# Mutations in a minibinder against an exonuclease domain-containing protein

The target is an exonuclease domain-containing protein from Hyphomicrobiales.

Target sequence: MLIRCIDFETTGEPTEEDPQAVCEVGMCDVTVSAGDPVPGARIADFGLPWSRVTKLRREMPHDARAVHHISDDELAAADIETATVFMRLMGESDDVPRPDFFCAHNADYEREFFRGGSIPWICTYKVALRVWPDLEKHSLQFLRYALDLDIEQQIGLPAHRAGPDVYVGAALMARIFEEPGAPDLDTMVRWSKGAALLPKITFGNKFKGQPWSDADDGYLFWIIDKSDLSRDVKANAKHHLKLRGRL

Starting binder sequence: GIPLEDLELSQADINALTVLVFDPDGDAERARRQFDARHAGLDEESRQVLREEFERDLARAQEVRARLAARQ

In silico complex, binder last:
Amino acid sequence: MLIRCIDFETTGEPTEEDPQAVCEVGMCDVTVSAGDPVPGARIADFGLPWSRVTKLRREMPHDARAVHHISDDELAAADIETATVFMRLMGESDDVPRPDFFCAHNADYEREFFRGGSIPWICTYKVALRVWPDLEKHSLQFLRYALDLDIEQQIGLPAHRAGPDVYVGAALMARIFEEPGAPDLDTMVRWSKGAALLPKITFGNKFKGQPWSDADDGYLFWIIDKSDLSRDVKANAKHHLKLRGRL
Amino acid sequence: GIPLEDLELSQADINALTVLVFDPDGDAERARRQFDARHAGLDEESRQVLREEFERDLARAQEVRARLAARQ
């Protein structure tokens, strides 16, 4: 099966007032081998990244350039539309196949710009939170070092360019697939559709840094009913109340 | 302002069409309403020129979207 990992560099985070634009697309495919599939004997292989700076019809904000460092010369040399690259990601070109899955680290961000039609998505951030709940952080570059990903270091640099980042993302996807006890791909897709499952409470004063199991029912109901906390935080409060039989 | 022959769809217009192509839940009527809201401040002649271009590109986007849906 073919998993197409993607990464975008953009002009910034979309809002109602400014939907922003993609200005660089990275792609790196993971092939998962089918031998006799036995738990813990899964094999994943990944290739080299492909990337393109795409045409941009607006000025590059300084905040965005400070992150990815895409130059005006690179933008001026761009000769391909973002939508044309997205057709390639779908397998609607002669030189790449259609993937069985898309993959990104924090895929909700990429999906603001590219929904991928009906092809299912794996979010390596959400999956990593469940596979390695005890790790301090789950950002892509943290996981790169914490898991000692087996990559060519020079190809994975610099950070915050779409080619290098998607290469590290593909390595992470391959590592997840081969992890003993990791679920099948369909389960990874299900985990990727829902809210991120947070192993610890990361806010407030009373329970910060503690597992959700330490929070009393009253605190969890306050999160749901009264707080202005994020959708993911409220979903975690609901999840733990359901586990306790209170919902 | 900008001469009529130099009017171009904005980056936001292009993004709306791109999202529609690749979103199985995309809605062409919503894209039209968003276009109208986005350009409400333009004079009528300028808006009409952009609308004609937007409608041509929207029709193309819907055609591509339908082709992608049929393949899946």

All structures and binding outcomes here are computed predictions, not measurements.

## 1. Candidate R65Q

Binder residue R65, in helix 3, has no steady contact with the target. According to the prediction, R65Q appears to boost binding, and this candidate becomes the baseline.

Q65 makes no steady contact either, so the interface does not explain the gain. Removing a positive charge may help indirectly, since the target site includes several arginines.

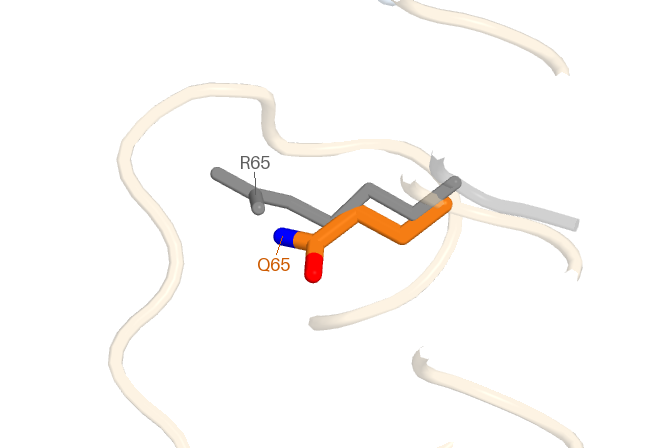
R65Q, with the old side chain gray and the new one orange; target residues, blue in close-ups, are too distant to be drawn here. Each close-up shows one of several predicted models, with close polar atoms joined by dashes; some don't hold up in repeat predictions, and the text doesn't count them.

## 2. Candidate D23R

Binder D23, in the loop after helix 1, rests against target R115. For the D23R variant, predicted affinity declines sharply, and the baseline is kept.

The variant cannot be placed on the target with confidence. Reversing the charge puts one arginine beside another, so repulsion is a likely cause.

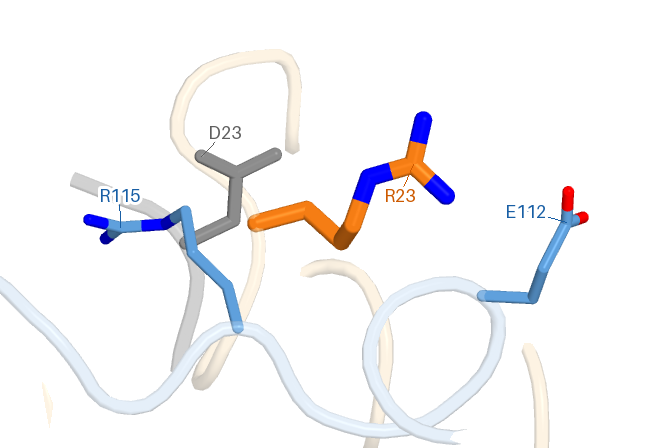
D23R, shown with target E112 and R115.

## 3. Candidate N15T

Binder N15, in helix 1, forms a hydrogen bond to the backbone of target Q20. With N15T, binding is predicted to be greatly weakened relative to the baseline, which stays as it is.

No reliable bound arrangement emerges, so contacts cannot explain the loss. Threonine is shorter than asparagine and branches near the backbone, which may disturb the fit in this particular sequence.

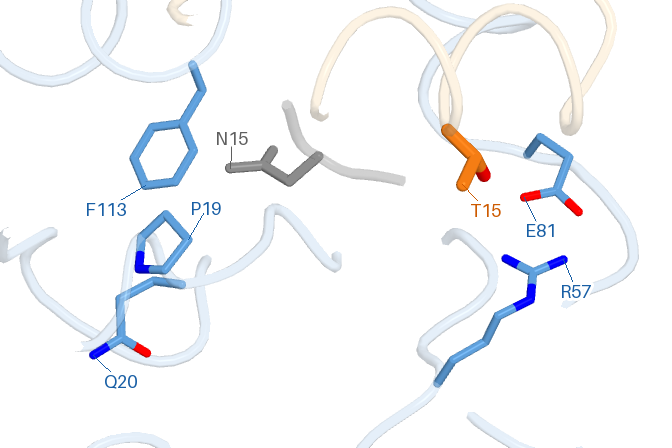
N15T laid onto the earlier design's pose, with target P19, Q20, R57, E81 and F113.

## 4. Candidate A59E and R60E

Binder A59 and R60 lie in helix 3, and neither touches the target consistently. In the prediction, A59E and R60E together appear to boost binding, and both join R65Q in the baseline.

Neither glutamate gains a steady contact, and their separate contributions are unknown. A more negative binder may better complement target R57, R58, R98 and R115 at long range.

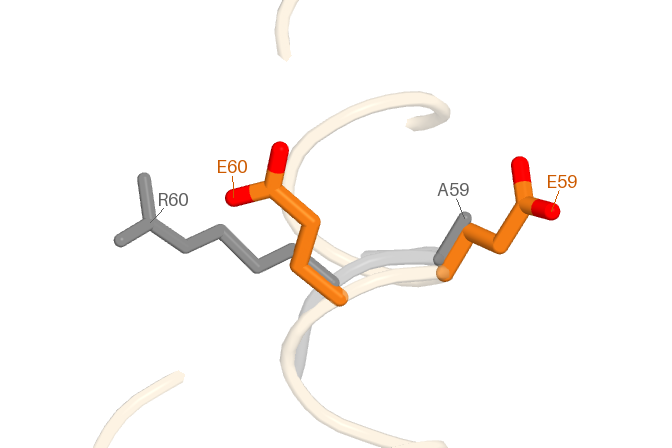
A59E and R60E, with no target residue close enough to be drawn.

## 5. Candidate V19I

Binder V19, in helix 1, packs against target F113. For the V19I variant, computed affinity holds steady, and the baseline keeps valine.

I19 meets the same aromatic ring. Both side chains are branched and hydrophobic, and the extra carbon seems to fit without adding anything useful.

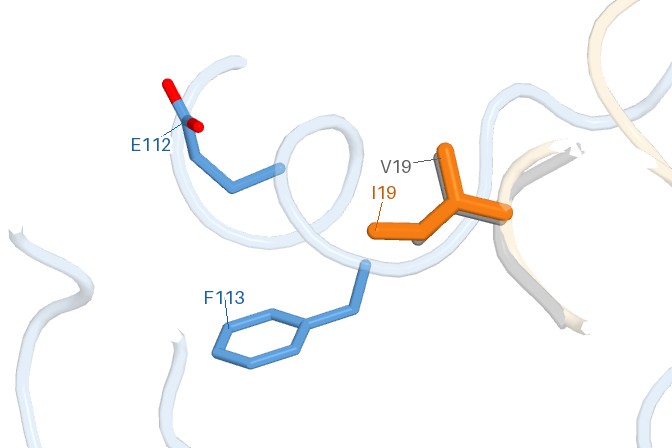
V19I, shown with target E112 and F113.

## 6. Candidate Q34L

Binder Q34, in helix 2, has no persistent partner on the target. Predicted binding with Q34L is essentially unchanged relative to the baseline, and the mutation is not adopted.

L34 only grazes target E16. A hydrophobic side chain probably has little to gain beside a charged residue at the edge of the interface.

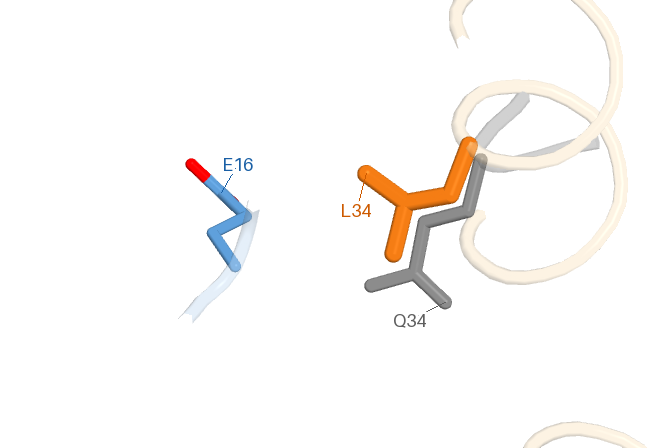
Q34L, shown with target E16.

## 7. Candidate Q11D

Binder Q11, in helix 1, lies against target A21, R57 and R58 and hydrogen-bonds to the R57 backbone. As modelled, Q11D appears to compromise binding, so glutamine stays.

D11 still touches both arginines but loses A21 and the hydrogen bond. Elsewhere, binder Q34 gains packing and a hydrogen bond with target E16. Although aspartate complements the arginines in charge, it is shorter than glutamine and lacks a side-chain hydrogen-bond donor. Reach and bonding geometry therefore seem to matter more here than charge.

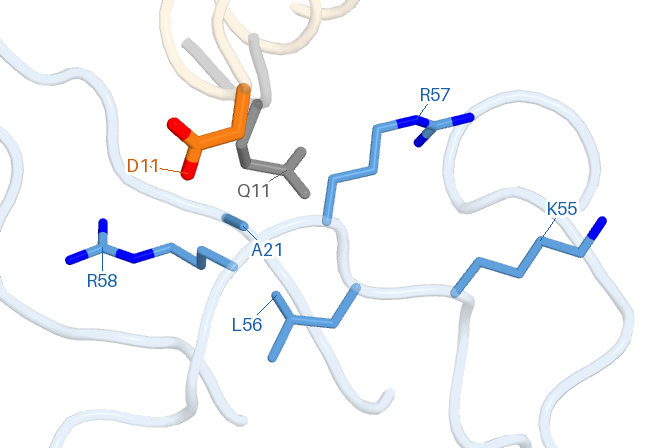
Q11D, shown with target A21, K55, L56, R57 and R58.

## 8. Candidate L68R

Binder L68, in helix 3, contacts target M87 and E92. For the L68R variant, predicted affinity falls steeply, and the baseline is retained.

The bound position becomes uncertain. Arginine could in principle pair with E92, but losing leucine's nonpolar packing against M87 probably costs more than such a pairing offers.

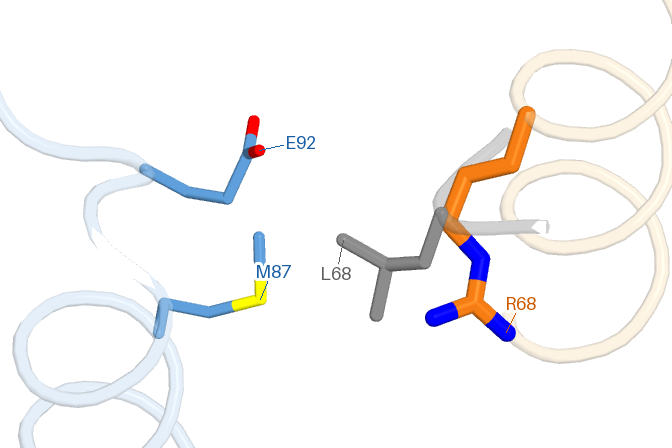
L68R laid onto the earlier design's pose, with target M87 and E92.

## 9. Candidate V64W

Binder V64, in helix 3, also sits against target M87. With V64W, computed binding is about level with the baseline, which keeps valine.

W64 retains the M87 contact and finds no new partner. The position apparently has room for a large hydrophobic ring but does not reward the added bulk.

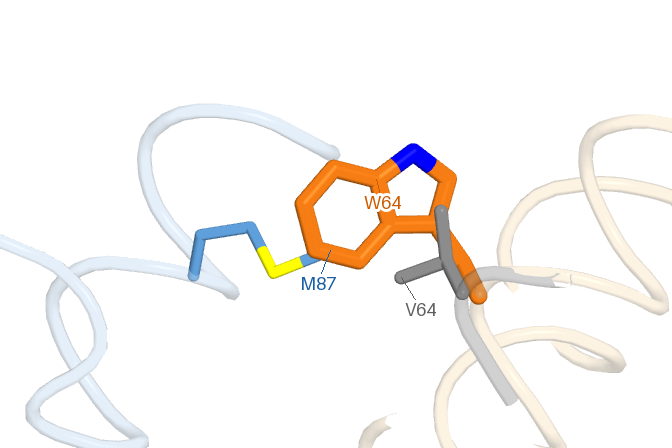
V64W, shown with target M87.

## 10. Candidate T18D

Binder T18, in helix 1, packs against A83 and F86 on a target helix. According to the prediction, T18D appears to compromise binding severely, and it is dropped.

The variant yields no dependable complex. Aspartate removes threonine's methyl group and brings a charge to a nonpolar surface, where shedding its surrounding water is likely to be costly.

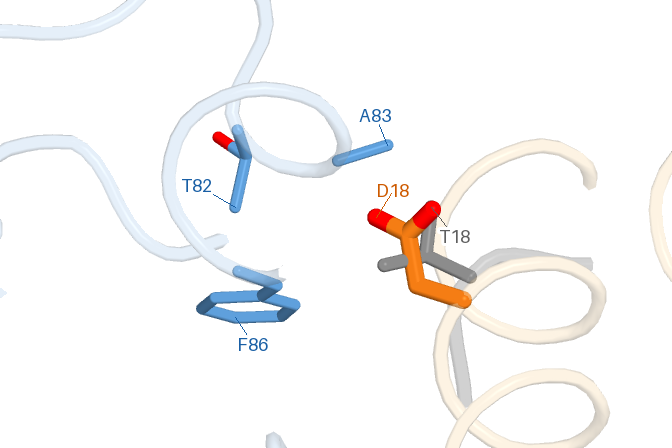
T18D, shown with target T82, A83 and F86.

## 11. Candidate I14A and F22L

Both binder positions are in helix 1. I14 touches target R57, while F22 nestles among target F86, M87, M90 and F114, with its backbone hydrogen-bonded to those of G116 and G117. For the variant combining I14A and F22L, predicted affinity declines sharply, and neither mutation is kept.

Its placement is too uncertain to assign contacts. Both side chains shrink, plausibly loosening the packing at R57 and in the hydrophobic cluster, but the loss cannot be assigned to either alone.

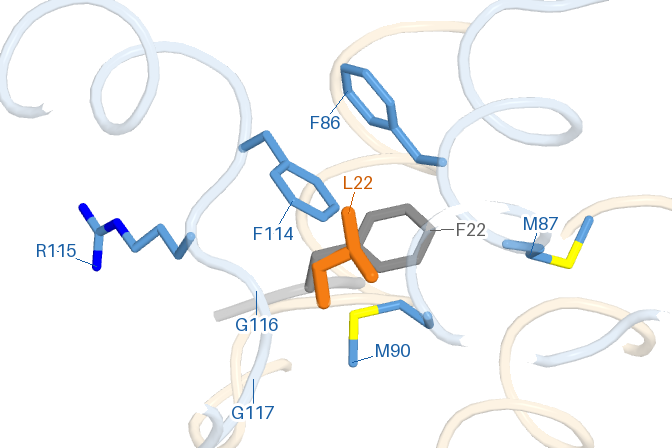
F22L, shown with target F86, M87, M90, F114, R115, G116 and G117.

## 12. Candidate F22I and L68M

Binder F22 occupies the target's hydrophobic cluster, while binder L68 meets target M87 and E92 from helix 3. With F22I and L68M, modelled binding is much weaker than for the baseline, which remains in place.

Again there is no trustworthy bound structure. Both replacements are nonpolar, suggesting that shape matters in addition to hydrophobicity at one or both positions.

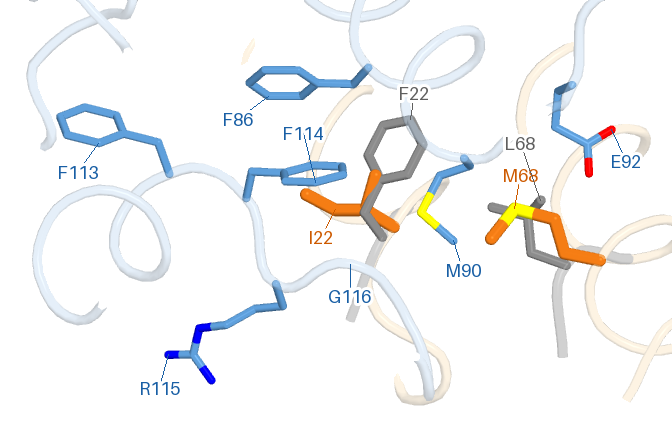
F22I and L68M, shown with target F86, M90, E92, F113, F114, R115 and G116.

## 13. Candidate N15T

In the current baseline, binder N15 in helix 1 only brushes target P19, Q20 and F113. In this prediction, N15T appears to boost binding, and it enters the baseline.

T15 packs against P19 and hydrogen-bonds to the Q20 backbone, while binder Q11 gains contact with target L56. Threonine's methyl and hydroxyl groups plausibly suit a proline ring beside a polar backbone.

The same mutation is strongly disfavored in candidate 3, whose sequence differs only in lacking A59E and R60E. There it replaces an asparagine that bonds to Q20, whereas here it replaces a loosely engaged one. Its value thus seems to depend on the surrounding sequence, although the contacts do not fully explain the reversal.

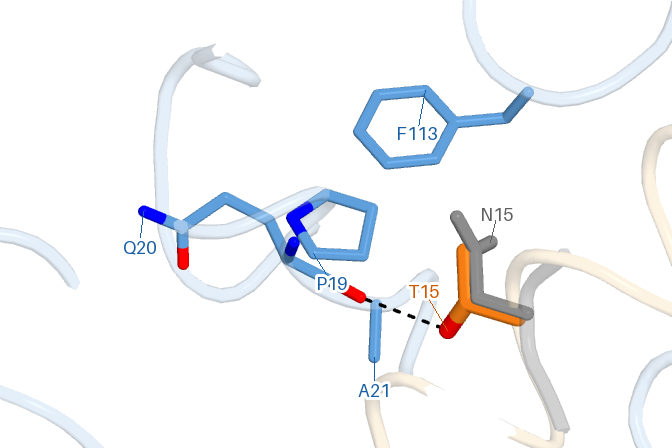
N15T, shown with target P19, Q20, A21 and F113.

## 14. Candidate P24N and R30G

Binder P24, in the loop after helix 1, rests on target G117, and binder R30, in helix 2, forms a salt bridge with target E16. For the variant with P24N and R30G, computed affinity drops heavily, and both are discarded.

The prediction does not settle on a binding mode. Losing proline may loosen the loop, while glycine cannot form the salt bridge and tends to destabilize helices. Either mutation, or both, could be responsible.

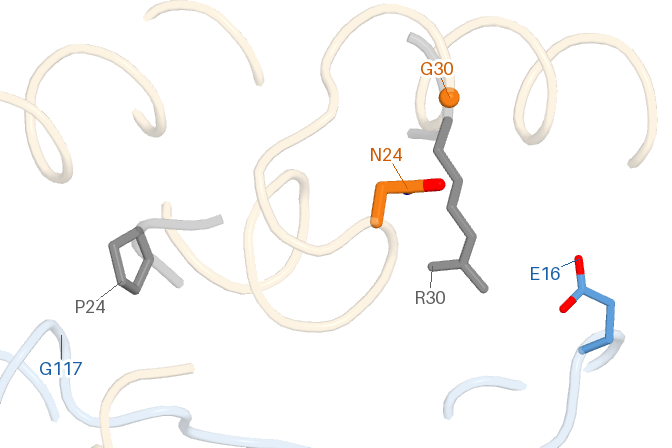
P24N and R30G laid onto the earlier design's pose, with target E16 and G117.

## 15. Candidate F22I and Q34H

Binder F22 engages the target's hydrophobic cluster and the backbone of G116 and G117, while binder Q34 in helix 2 lightly touches target E16. With F22I and Q34H, predicted binding is greatly weakened relative to the baseline, and neither is carried forward.

The binder adopts a different pose. I22 contacts target M90 and R98, with a backbone hydrogen bond to R98, and H34 grazes target S118. Loss of the aromatic anchor is a plausible cause, since every candidate that replaces F22 fares far worse, but none changes it alone.

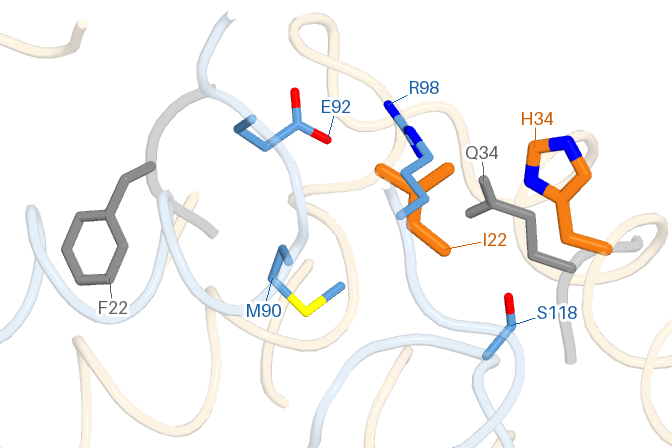
F22I and Q34H, with the old binder laid onto the new pose and target M90, E92, R98 and S118 drawn.

## Final design and target preferences

The best design is candidate 13: GIPLEDLELSQADITALTVLVFDPDGDAERARRQFDARHAGLDEESRQVLREEFERDLEEAQEVQARLAARQ

It carries N15T, A59E, R60E and R65Q, has a confidently modelled interface, and is predicted to bind far better than the starting binder.

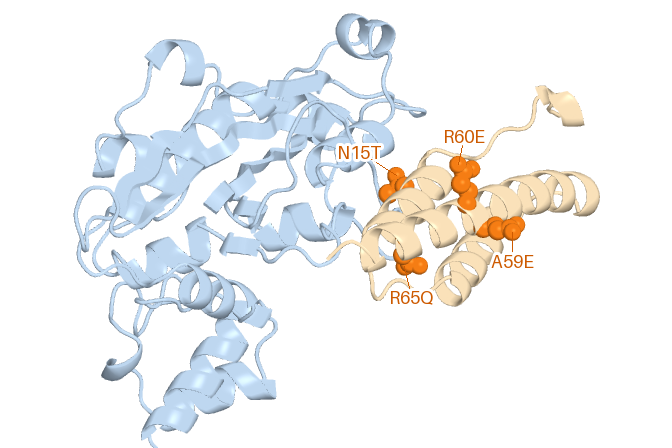
The whole final complex, with the target pale blue, the binder pale orange and the side chains that differ from the start as orange spheres.

The predictions favor an interface built around binder helix 1, with aromatic F22 against target F86, M87, M90 and F114. Beside it, they favor small, uncharged T18 against target A83 and F86, and valine or isoleucine at position 19 against F113. Binder Q11 and T15 supply neutral polar groups that bond to the target backbone at R57 and Q20, although threonine is favored only with E59 and E60 present.

On binder helix 3, hydrophobic residues at 64 and 68 cover target M87, and position 64 tolerates extra bulk. Around this core, binder D23, R30 and R71 meet oppositely charged target R115, E16 and E92, respectively, and binder P24 rests on target G117.

The predictions also favor a shift toward negative charge among the noncontacting binder positions 59, 60 and 65. They disfavor aspartate at 11 or 18, arginine at 23 or 68, the paired mutations that remove F22, and the combined loss of P24 and R30.